A phenylalanine on a strand of a cyclophilin-like domain-containing protein from Thalassospira marina is the landmark of this site, met by both the framework and the binding loops of a nanobody. Around it lie other aromatic residues, a few charges, and loops rich in proline and isoleucine. All structures here are predicted, and every change in binding is a computer model's judgement of an interface, with nothing measured.

The target sequence: MGATVMKVSLLFDDDSVQFALPDNPTARDLLALVPFDVHITDFGQREAIGFLPRPLAVSGPLTKDLSIGDLAYFPKGPYLSVFHNDQRPIIPTSGAIIVGRAICGLKNLAFYDGVSATMMPAVISPKQPSNHRPFAEAV

The starting nanobody: QVQLVESGGGLVQAGGSLRLSCAASGITVSDSIMAWYRQDPGKQRALVARINDDGQTAYDDSVKGRFTISRDNAKNTVHLQMNSLKPEDTAVYYCNALSFTRQGFYWGQGTQVTVSS

Structure prediction before any mutation:
Amino acid sequence: MGATVMKVSLLFDDDSVQFALPDNPTARDLLALVPFDVHITDFGQREAIGFLPRPLAVSGPLTKDLSIGDLAYFPKGPYLSVFHNDQRPIIPTSGAIIVGRAICGLKNLAFYDGVSATMMPAVISPKQPSNHRPFAEAV
Amino acid sequence: QVQLVESGGGLVQAGGSLRLSCAASGITVSDSIMAWYRQDPGKQRALVARINDDGQTAYDDSVKGRFTISRDNAKNTVHLQMNSLKPEDTAVYYCNALSFTRQGFYWGQGTQVTVSS
């Protein structure tokens, strides 16, 4: 169970952000969608946003209770958002489903706006868990 | 197709006021998160104010209490009322939309605001 945590990576240039995915239907559908390219836009130095190529399966309650480091799926878009600076964002009224939690690289999001990135499964990520990049630099 | 057109910029003395308008077509402002950004020469765009589909607002700390974002759904427009203007507010101001129905980010061309001392 703990040794097989679902993970995805958001890759741009030489940087990445890695997320651990909870076991819920929406997060499983995200994992089924990877790999995909996504255009990353930063809102106000507070959140990074990317629209998905298709909607994800929606199950369970939507929430507005989002924290720095959450990877949130907004069905209203549909889009993904990562909050990297401000815990009290302005979001769609309907709310989101938490589909991931940043485990390293969160600070990298502050430097990217208007760029193309790729969401990848962690197994084929160039920054695999065994490389030298310290996880302590995340969030 | 999607077009955001800013107006209301200009030259104003410090302490004065301006009201910016953003006329939207191809999207519905009430089904979007609308925002104003500003950009100084040679710098990155910075968020000034944001309003969501339910009318909740948020502001950068540098403009709180001086600027007000509002929305007119009937006219499909968004406004930025800028009071107590300072020379530091001099910038190109951009309207921005995160459209839920068009599933994208859209930018206007910008309107210049210049605050003289």

Numbering runs sequentially along each chain, without an antibody scheme. At the outset, the binder's Tyr37, Arg50, Leu98 and Phe105 surround that phenylalanine, the target's Phe43. The binder's CDR2 follows the target loop from Ile90 to Thr93, while CDR3 reaches the target's Phe51, Gly77 and Tyr79. Each step mutates the binder and is compared with the parent sequence, the best design up to that point.

The first step combines Ala58 to Asp in CDR2 with Leu98 to Phe and Phe105 to Met in CDR3, for a large predicted gain. Asp58 stays against the target's Ile90 and adds a salt bridge to its Arg46. Phe98 keeps the leucine's contacts with the target's Phe43, Phe51 and Tyr79 and also reaches Ile49, which position 105 gives up. A larger ring plausibly suits this aromatic patch, though no mutation can be credited separately. All three are carried forward.

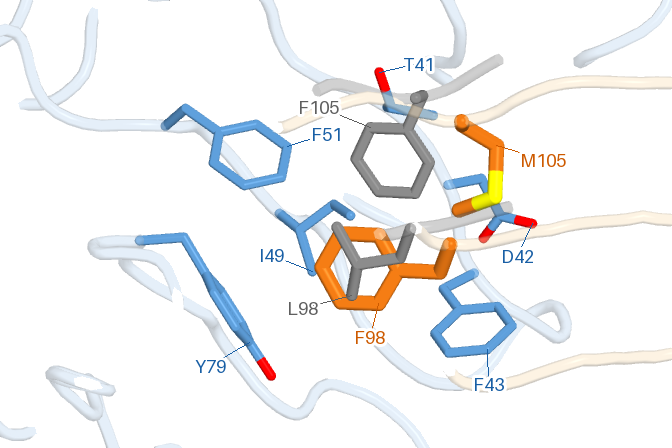
Leu98 to Phe and Phe105 to Met near the target's Phe43, Ile49, Phe51 and Tyr79, with old side chains gray, new ones orange and target residues blue. Dashes in these pictures mark polar contacts in a single prediction; only those that persist from model to model count as bonds in the text.

Ile33 to Val in CDR1, Asp53 to Trp in CDR2 and Phe100 to Asn in CDR3 together come out far behind in the prediction. In the parent sequence, Ile33 lies against the target's Phe43, Ile90 and Ile91, Asp53 hydrogen-bonds to its Thr93, and Phe100 covers its Lys76, Tyr79 and Pro92. The variant cannot be placed reliably, so lost nonpolar surface and the bulk of tryptophan are only possible causes.

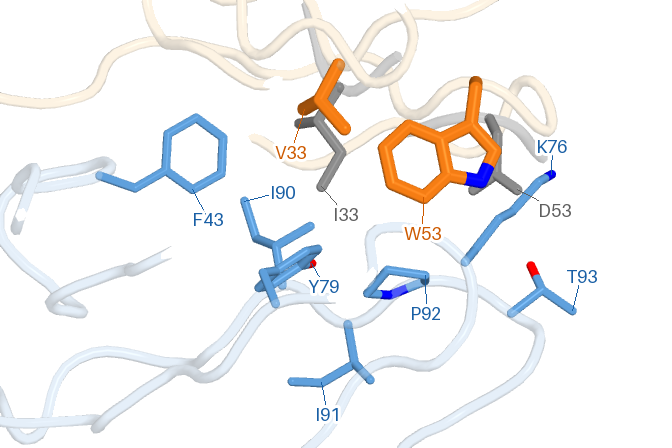
Asp53 to Trp and Ile33 to Val, with the target's Phe43, Ile90, Ile91 and Thr93.

Phe100 to Leu, taken alone, is predicted to be deleterious. Leucine still meets the target's Lys76 and Tyr79 but falls short of Pro92. The binder's Asp31 also loses its salt bridge to the target's Lys76, and its Ile33 leaves the target's Ile90 and Ile91. The ring's reach seems to help seat CDR1 as well.

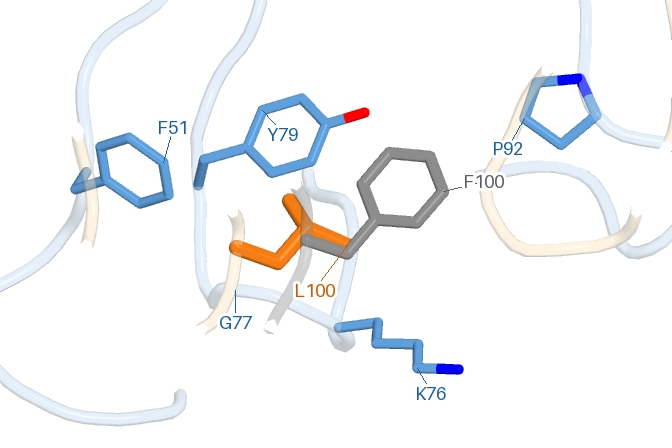
Phe100 to Leu beside the target's Lys76, Tyr79 and Pro92.

Gln103 to Met, in CDR3, gives a predicted loss. Methionine rests on the target's Phe51 and Gly77 as glutamine does, but the hydrogen bond to the Gly77 backbone disappears. Packing alone appears insufficient here.

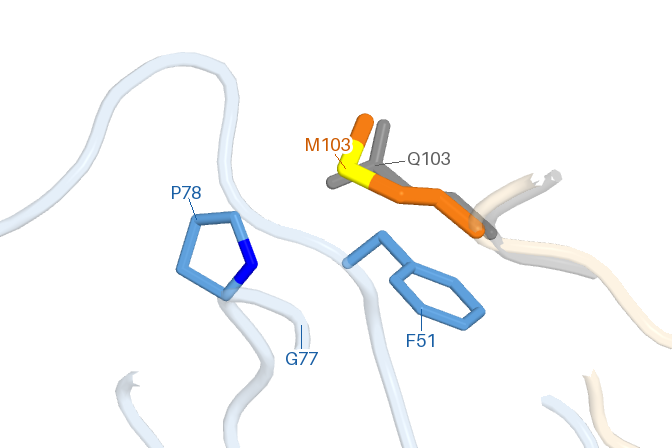
Gln103 to Met beside the target's Phe51, Gly77 and Pro78.

With Asp53 to Ser, Asp54 to Leu and Ser99 to Tyr, the predicted loss is large. The parent's aspartates sit at the target's Thr93, Asp53 bonding to both its side chain and backbone, while the binder's Ser99 only grazes the target's Phe51. No dependable model of the complex emerges, leaving it open whether the altered CDR2 or the bulkier CDR3 is responsible.

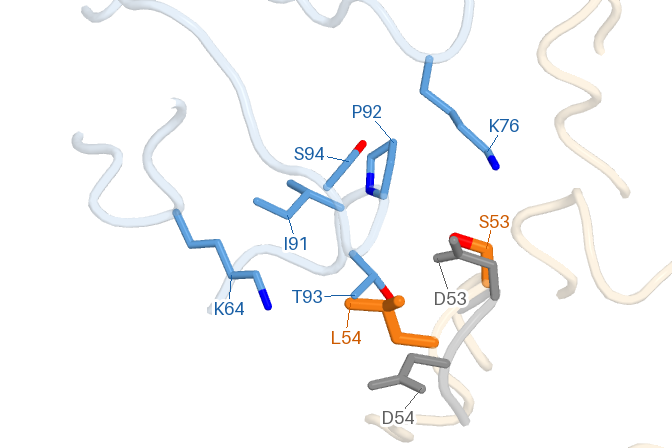
Asp53 to Ser and Asp54 to Leu, laid onto the earlier design's pose near the target's Lys76, Pro92 and Thr93.

Gln103 to Arg is predicted to be beneficial and joins the parent sequence. Arginine keeps the contact with the target's Phe51 and the hydrogen bond to its Gly77 backbone, and adds bonds to the backbone of Leu52 and Pro78. Read alongside methionine, this suggests that the position needs a long side chain ending in hydrogen-bond donors for the target's carbonyls.

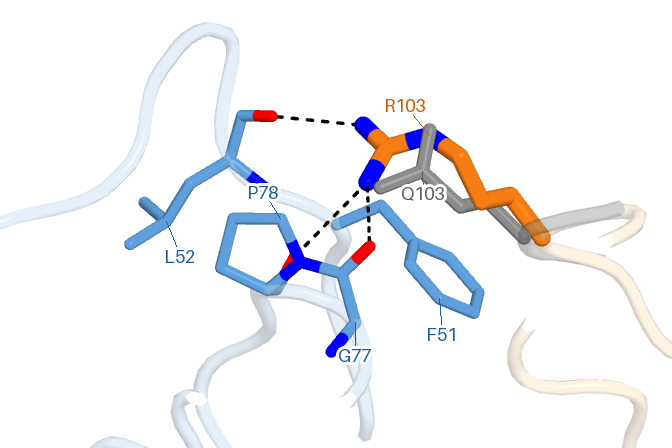
Gln103 to Arg among the target's Phe51, Leu52, Gly77 and Pro78.

A step joining Ile33 to Leu, Ala35 to Ser and Ser99 to Thr is predicted to be strongly deleterious. Leu33 keeps the target's Phe43 but loses Ile90 and Ile91, while positions 35 and 99 remain marginal contacts. The binder's Phe98 also parts from Phe43, and its Arg103 loses the bonds to the target's Gly77 and Pro78. Isoleucine's branching may matter, although the other mutations could share the blame.

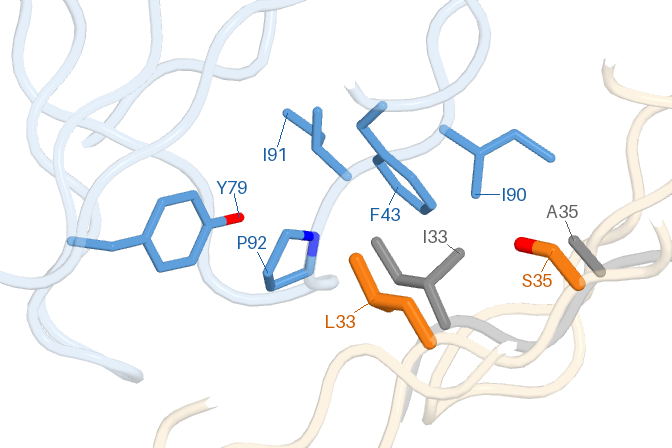
Ile33 to Leu and Ala35 to Ser, with the target's Phe43, Ile90 and Ile91.

Ile33 to Leu, this time with Arg50 to Leu and Asp58 to Asn, falls far behind in the prediction. Leu33 again holds only the target's Phe43. Leu50 touches that ring too, but forfeits arginine's contact with the target's Ile90 and its salt bridges to Glu47 and Asp86. Asn58 loses the bridge to the target's Arg46. Both packing and charge pairing are stripped away, and their shares cannot be separated.

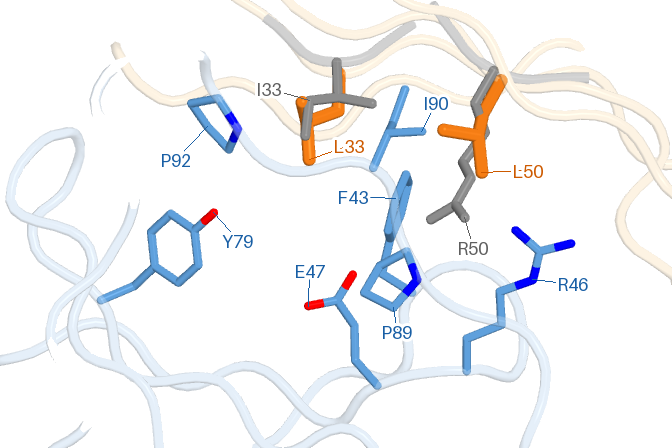
Arg50 to Leu and Ile33 to Leu near the target's Phe43, Glu47 and Ile90.

Ala35 to Tyr, Arg50 to His and Phe98 to Ile bring a large predicted loss. All three positions border the target's Phe43 in the parent, and the variant has no trustworthy placement. Tyrosine may crowd that ring, histidine is probably too short for arginine's salt bridges, and isoleucine offers the aromatic patch less surface.

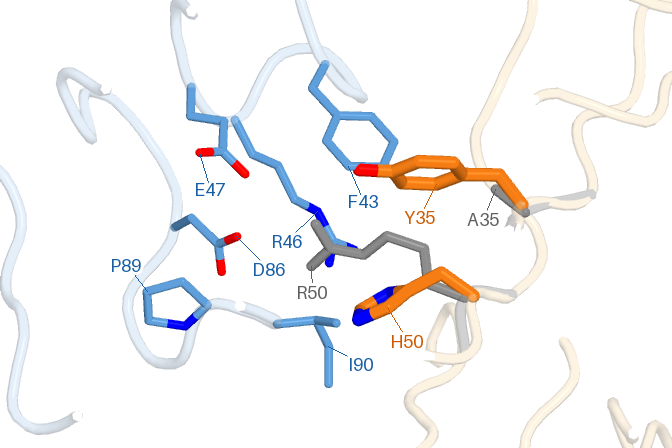
Arg50 to His and Ala35 to Tyr, laid onto the earlier design's pose by the target's Phe43, Glu47 and Asp86.

The prediction for Ala35 to Lys, Phe98 to Tyr and Phe100 to Trp is a large loss. The binding geometry is uncertain, so the new contacts cannot be read. The mutations put a charge beside the target's Phe43 and enlarge both rings that meet its Tyr79, and any of these could be a poor fit.

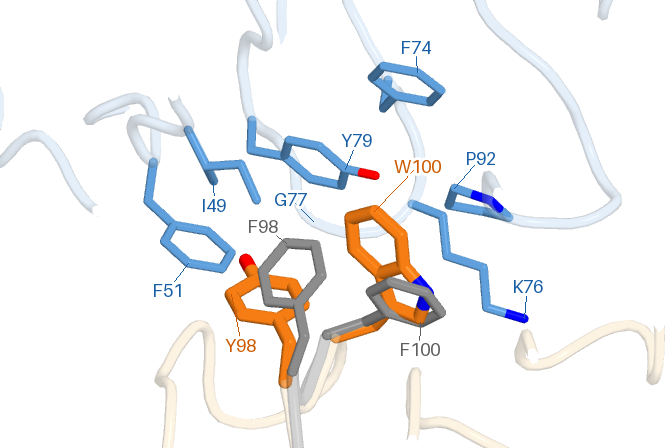
Phe100 to Trp and Phe98 to Tyr, laid onto the earlier design's pose near the target's Phe51, Tyr79 and Pro92.

Asp53 to Glu, Thr57 to Ala and Met105 to Phe come out ahead in the prediction, and all are kept. Glu53 retains the salt bridge to the target's Lys76 and the backbone bond to Thr93, trading a side-chain hydrogen bond there for packing. Position 57 stays peripheral. The restored Phe105 regains the target's Ile49, and the binder's Ala35 and Tyr37 close on the target's Phe43. Fuller burial of that ring is a plausible, unisolated explanation.

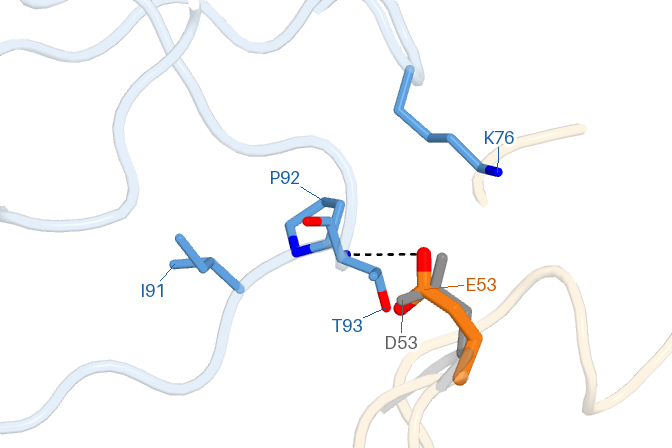
Asp53 to Glu beside the target's Lys76, Pro92 and Thr93.

Combining Asp58 to Leu, Arg103 to Met and Phe105 to Gln is predicted to be highly deleterious. Although the model settles on no firm arrangement, methionine cannot supply arginine's backbone hydrogen bonds, and glutamine puts a polar group where a ring covers the target's Thr41, Phe43 and Ile49. The effect of leucine beside the target's Ile90 is unknown.

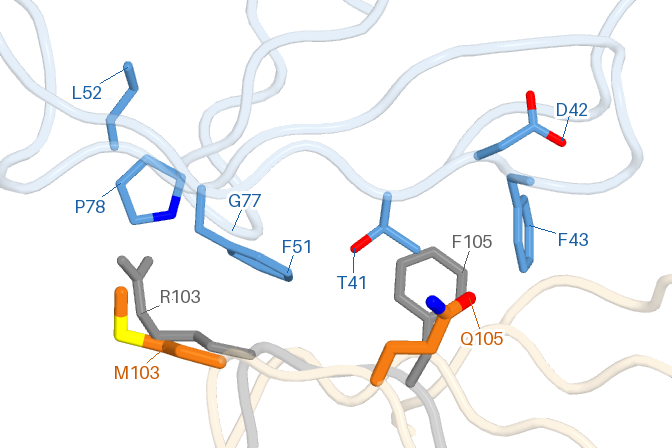
Arg103 to Met and Phe105 to Gln, with the target's Thr41, Phe43, Phe51 and Gly77.

Phe98 to Tyr, Phe100 to Leu and Arg103 to Val end up far behind in the prediction. No credible complex is obtained. Leu100 has already cost predicted binding by itself, and valine has neither the length nor the donors to bond with the target's Leu52, Gly77 and Pro78, so the tyrosine need not be the cause.

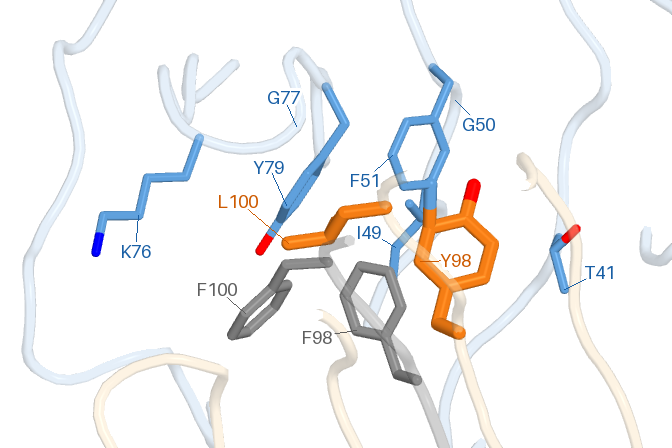
Phe98 to Tyr and Phe100 to Leu near the target's Ile49, Phe51, Lys76 and Tyr79.

A large predicted loss follows Glu53 to Asn, Arg103 to Trp and Phe105 to Leu. Asparagine lacks the charge that pairs with the target's Lys76, tryptophan is unlikely to reproduce arginine's backbone bonds, and leucine presents less surface to the target's Phe43. These remain inferences, since the variant's position on the target is unresolved.

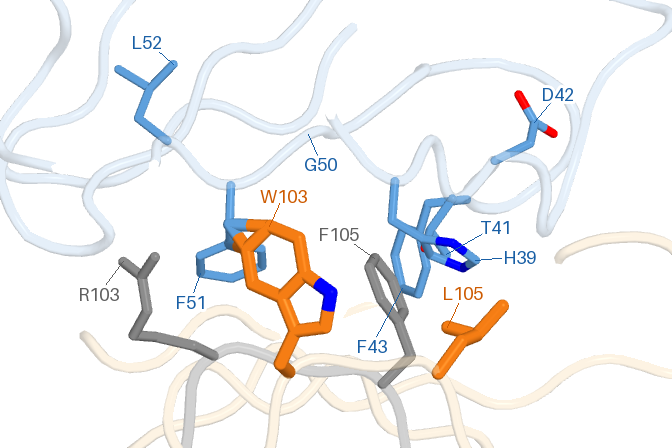
Arg103 to Trp and Phe105 to Leu by the target's Thr41, Phe43, Phe51 and Leu52.

Phe98 to Gly is predicted to be deleterious. The contacts with the target's Phe43, Ile49 and Tyr79 vanish, leaving only a faint touch on Phe51. The binder shifts, bringing its Ile33 to the target's Tyr79 and its Leu47 to the target's Phe43, which may partly offset the missing ring.

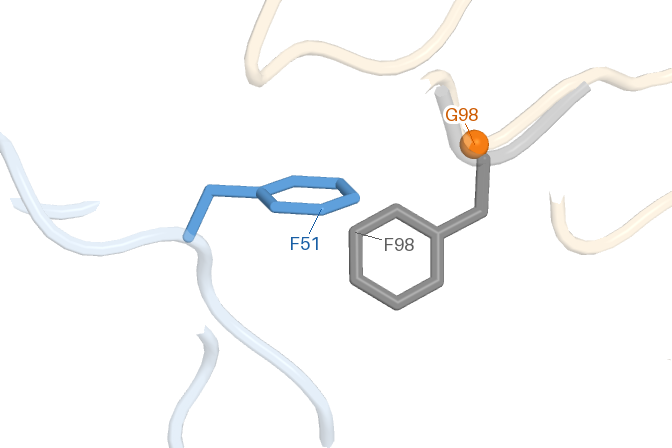
Phe98 to Gly near the target's Phe51, with the old binder laid onto the new pose.

Ala57 to Ile, Tyr59 to Phe and Phe98 to Tyr produce a large predicted loss, with no reliable docking geometry. In the parent, positions 57 and 59 only brush the target's Ile90 and Arg46, respectively. Suspicion therefore falls on Tyr98, whose hydroxyl may fit badly in a nonpolar patch. Every variant carrying it fares very poorly in the prediction, but none tests it alone.

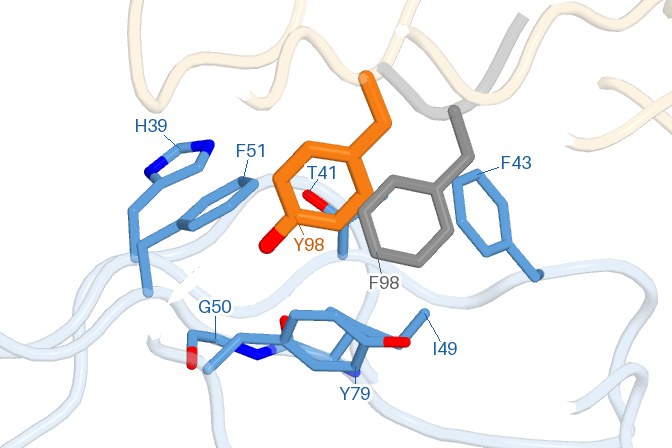
Phe98 to Tyr amid the target's Phe43, Ile49, Phe51 and Tyr79.

Asp58 to Asn is predicted to be neutral, and the parent sequence stands. By now Asp58 lies near the like-charged Asp86 of the target and no longer bridges to its Arg46. Asparagine keeps the contact with the target's Ile90 and bonds to its Arg88 backbone, while the binder's Asp60 pairs with Arg46. A charge at 58 appears dispensable in this setting.

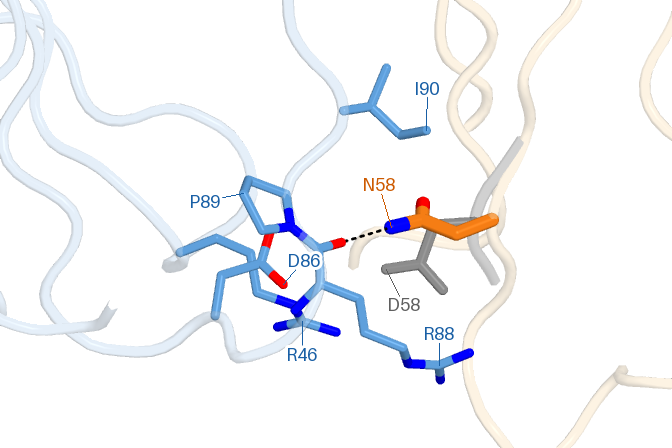
Asp58 to Asn near the target's Arg46, Asp86, Arg88 and Ile90.

Thr28 to Ser, Glu53 to Asp and Asp54 to Ala leave the prediction essentially unchanged and are not adopted. Position 28 makes no consistent contact either way. Asp53 gives up the salt bridge to the target's Lys76 but regains a hydrogen bond to Thr93, and Ala54 still lies against that threonine, adding a bond through its own backbone. Either acid seems workable at 53.

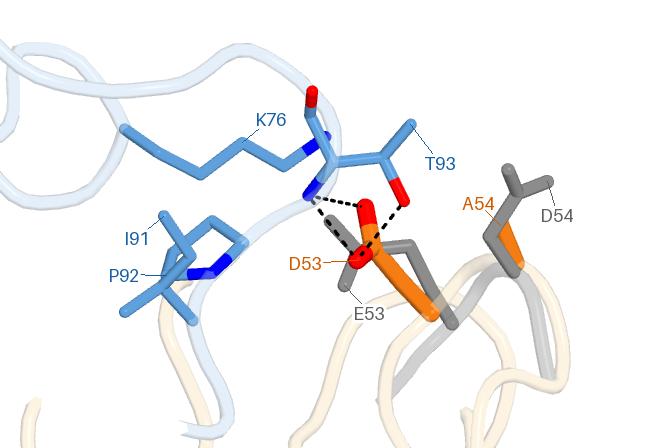
Glu53 to Asp and Asp54 to Ala beside the target's Lys76, Pro92 and Thr93.

The best design overall carries Asp53 to Glu, Thr57 to Ala, Ala58 to Asp, Leu98 to Phe and Gln103 to Arg, with Phe105 back as it began. Its interface is modelled confidently and shows a large predicted gain over the start.

Its sequence: QVQLVESGGGLVQAGGSLRLSCAASGITVSDSIMAWYRQDPGKQRALVARINEDGQADYDDSVKGRFTISRDNAKNTVHLQMNSLKPEDTAVYYCNAFSFTRRGFYWGQGTQVTVSS

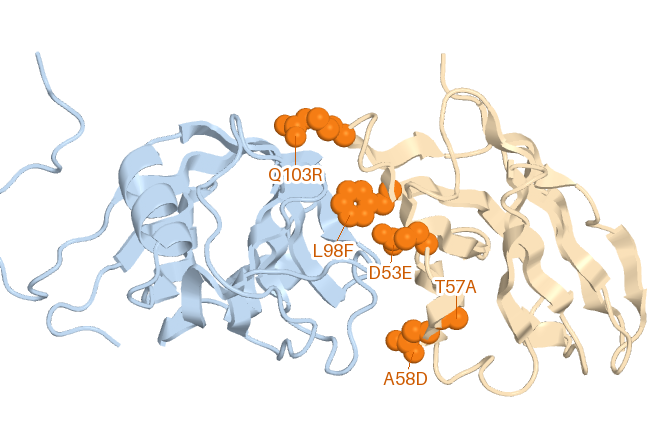
The final complex, with the target pale blue, the binder pale orange and side chains that differ from the start as orange spheres.

For this target, the predictions favor phenylalanines at binder positions 98, 100 and 105, covering the target's Phe43, Ile49, Phe51, Tyr79 and Pro92, and arginine at 103 to bond with the backbone of the target's Leu52, Gly77 and Pro78. Single mutations support the choices at 98, 100 and 103. On the weaker evidence of combined mutations, the predictions also favor Ile33 spanning the target's Phe43, Ile90 and Ile91, Arg50 pairing with its Glu47 and Asp86, a small residue at 35, and an acid at 53 beside the target's Lys76 and Thr93. Binder positions 54 and 58 appear to allow some variation. The predictions argue against shrinking the rings at 98 and 100 or removing the donors at 103, and more tentatively against tyrosine at 98, leucine at 33, and bulk or charge at 35.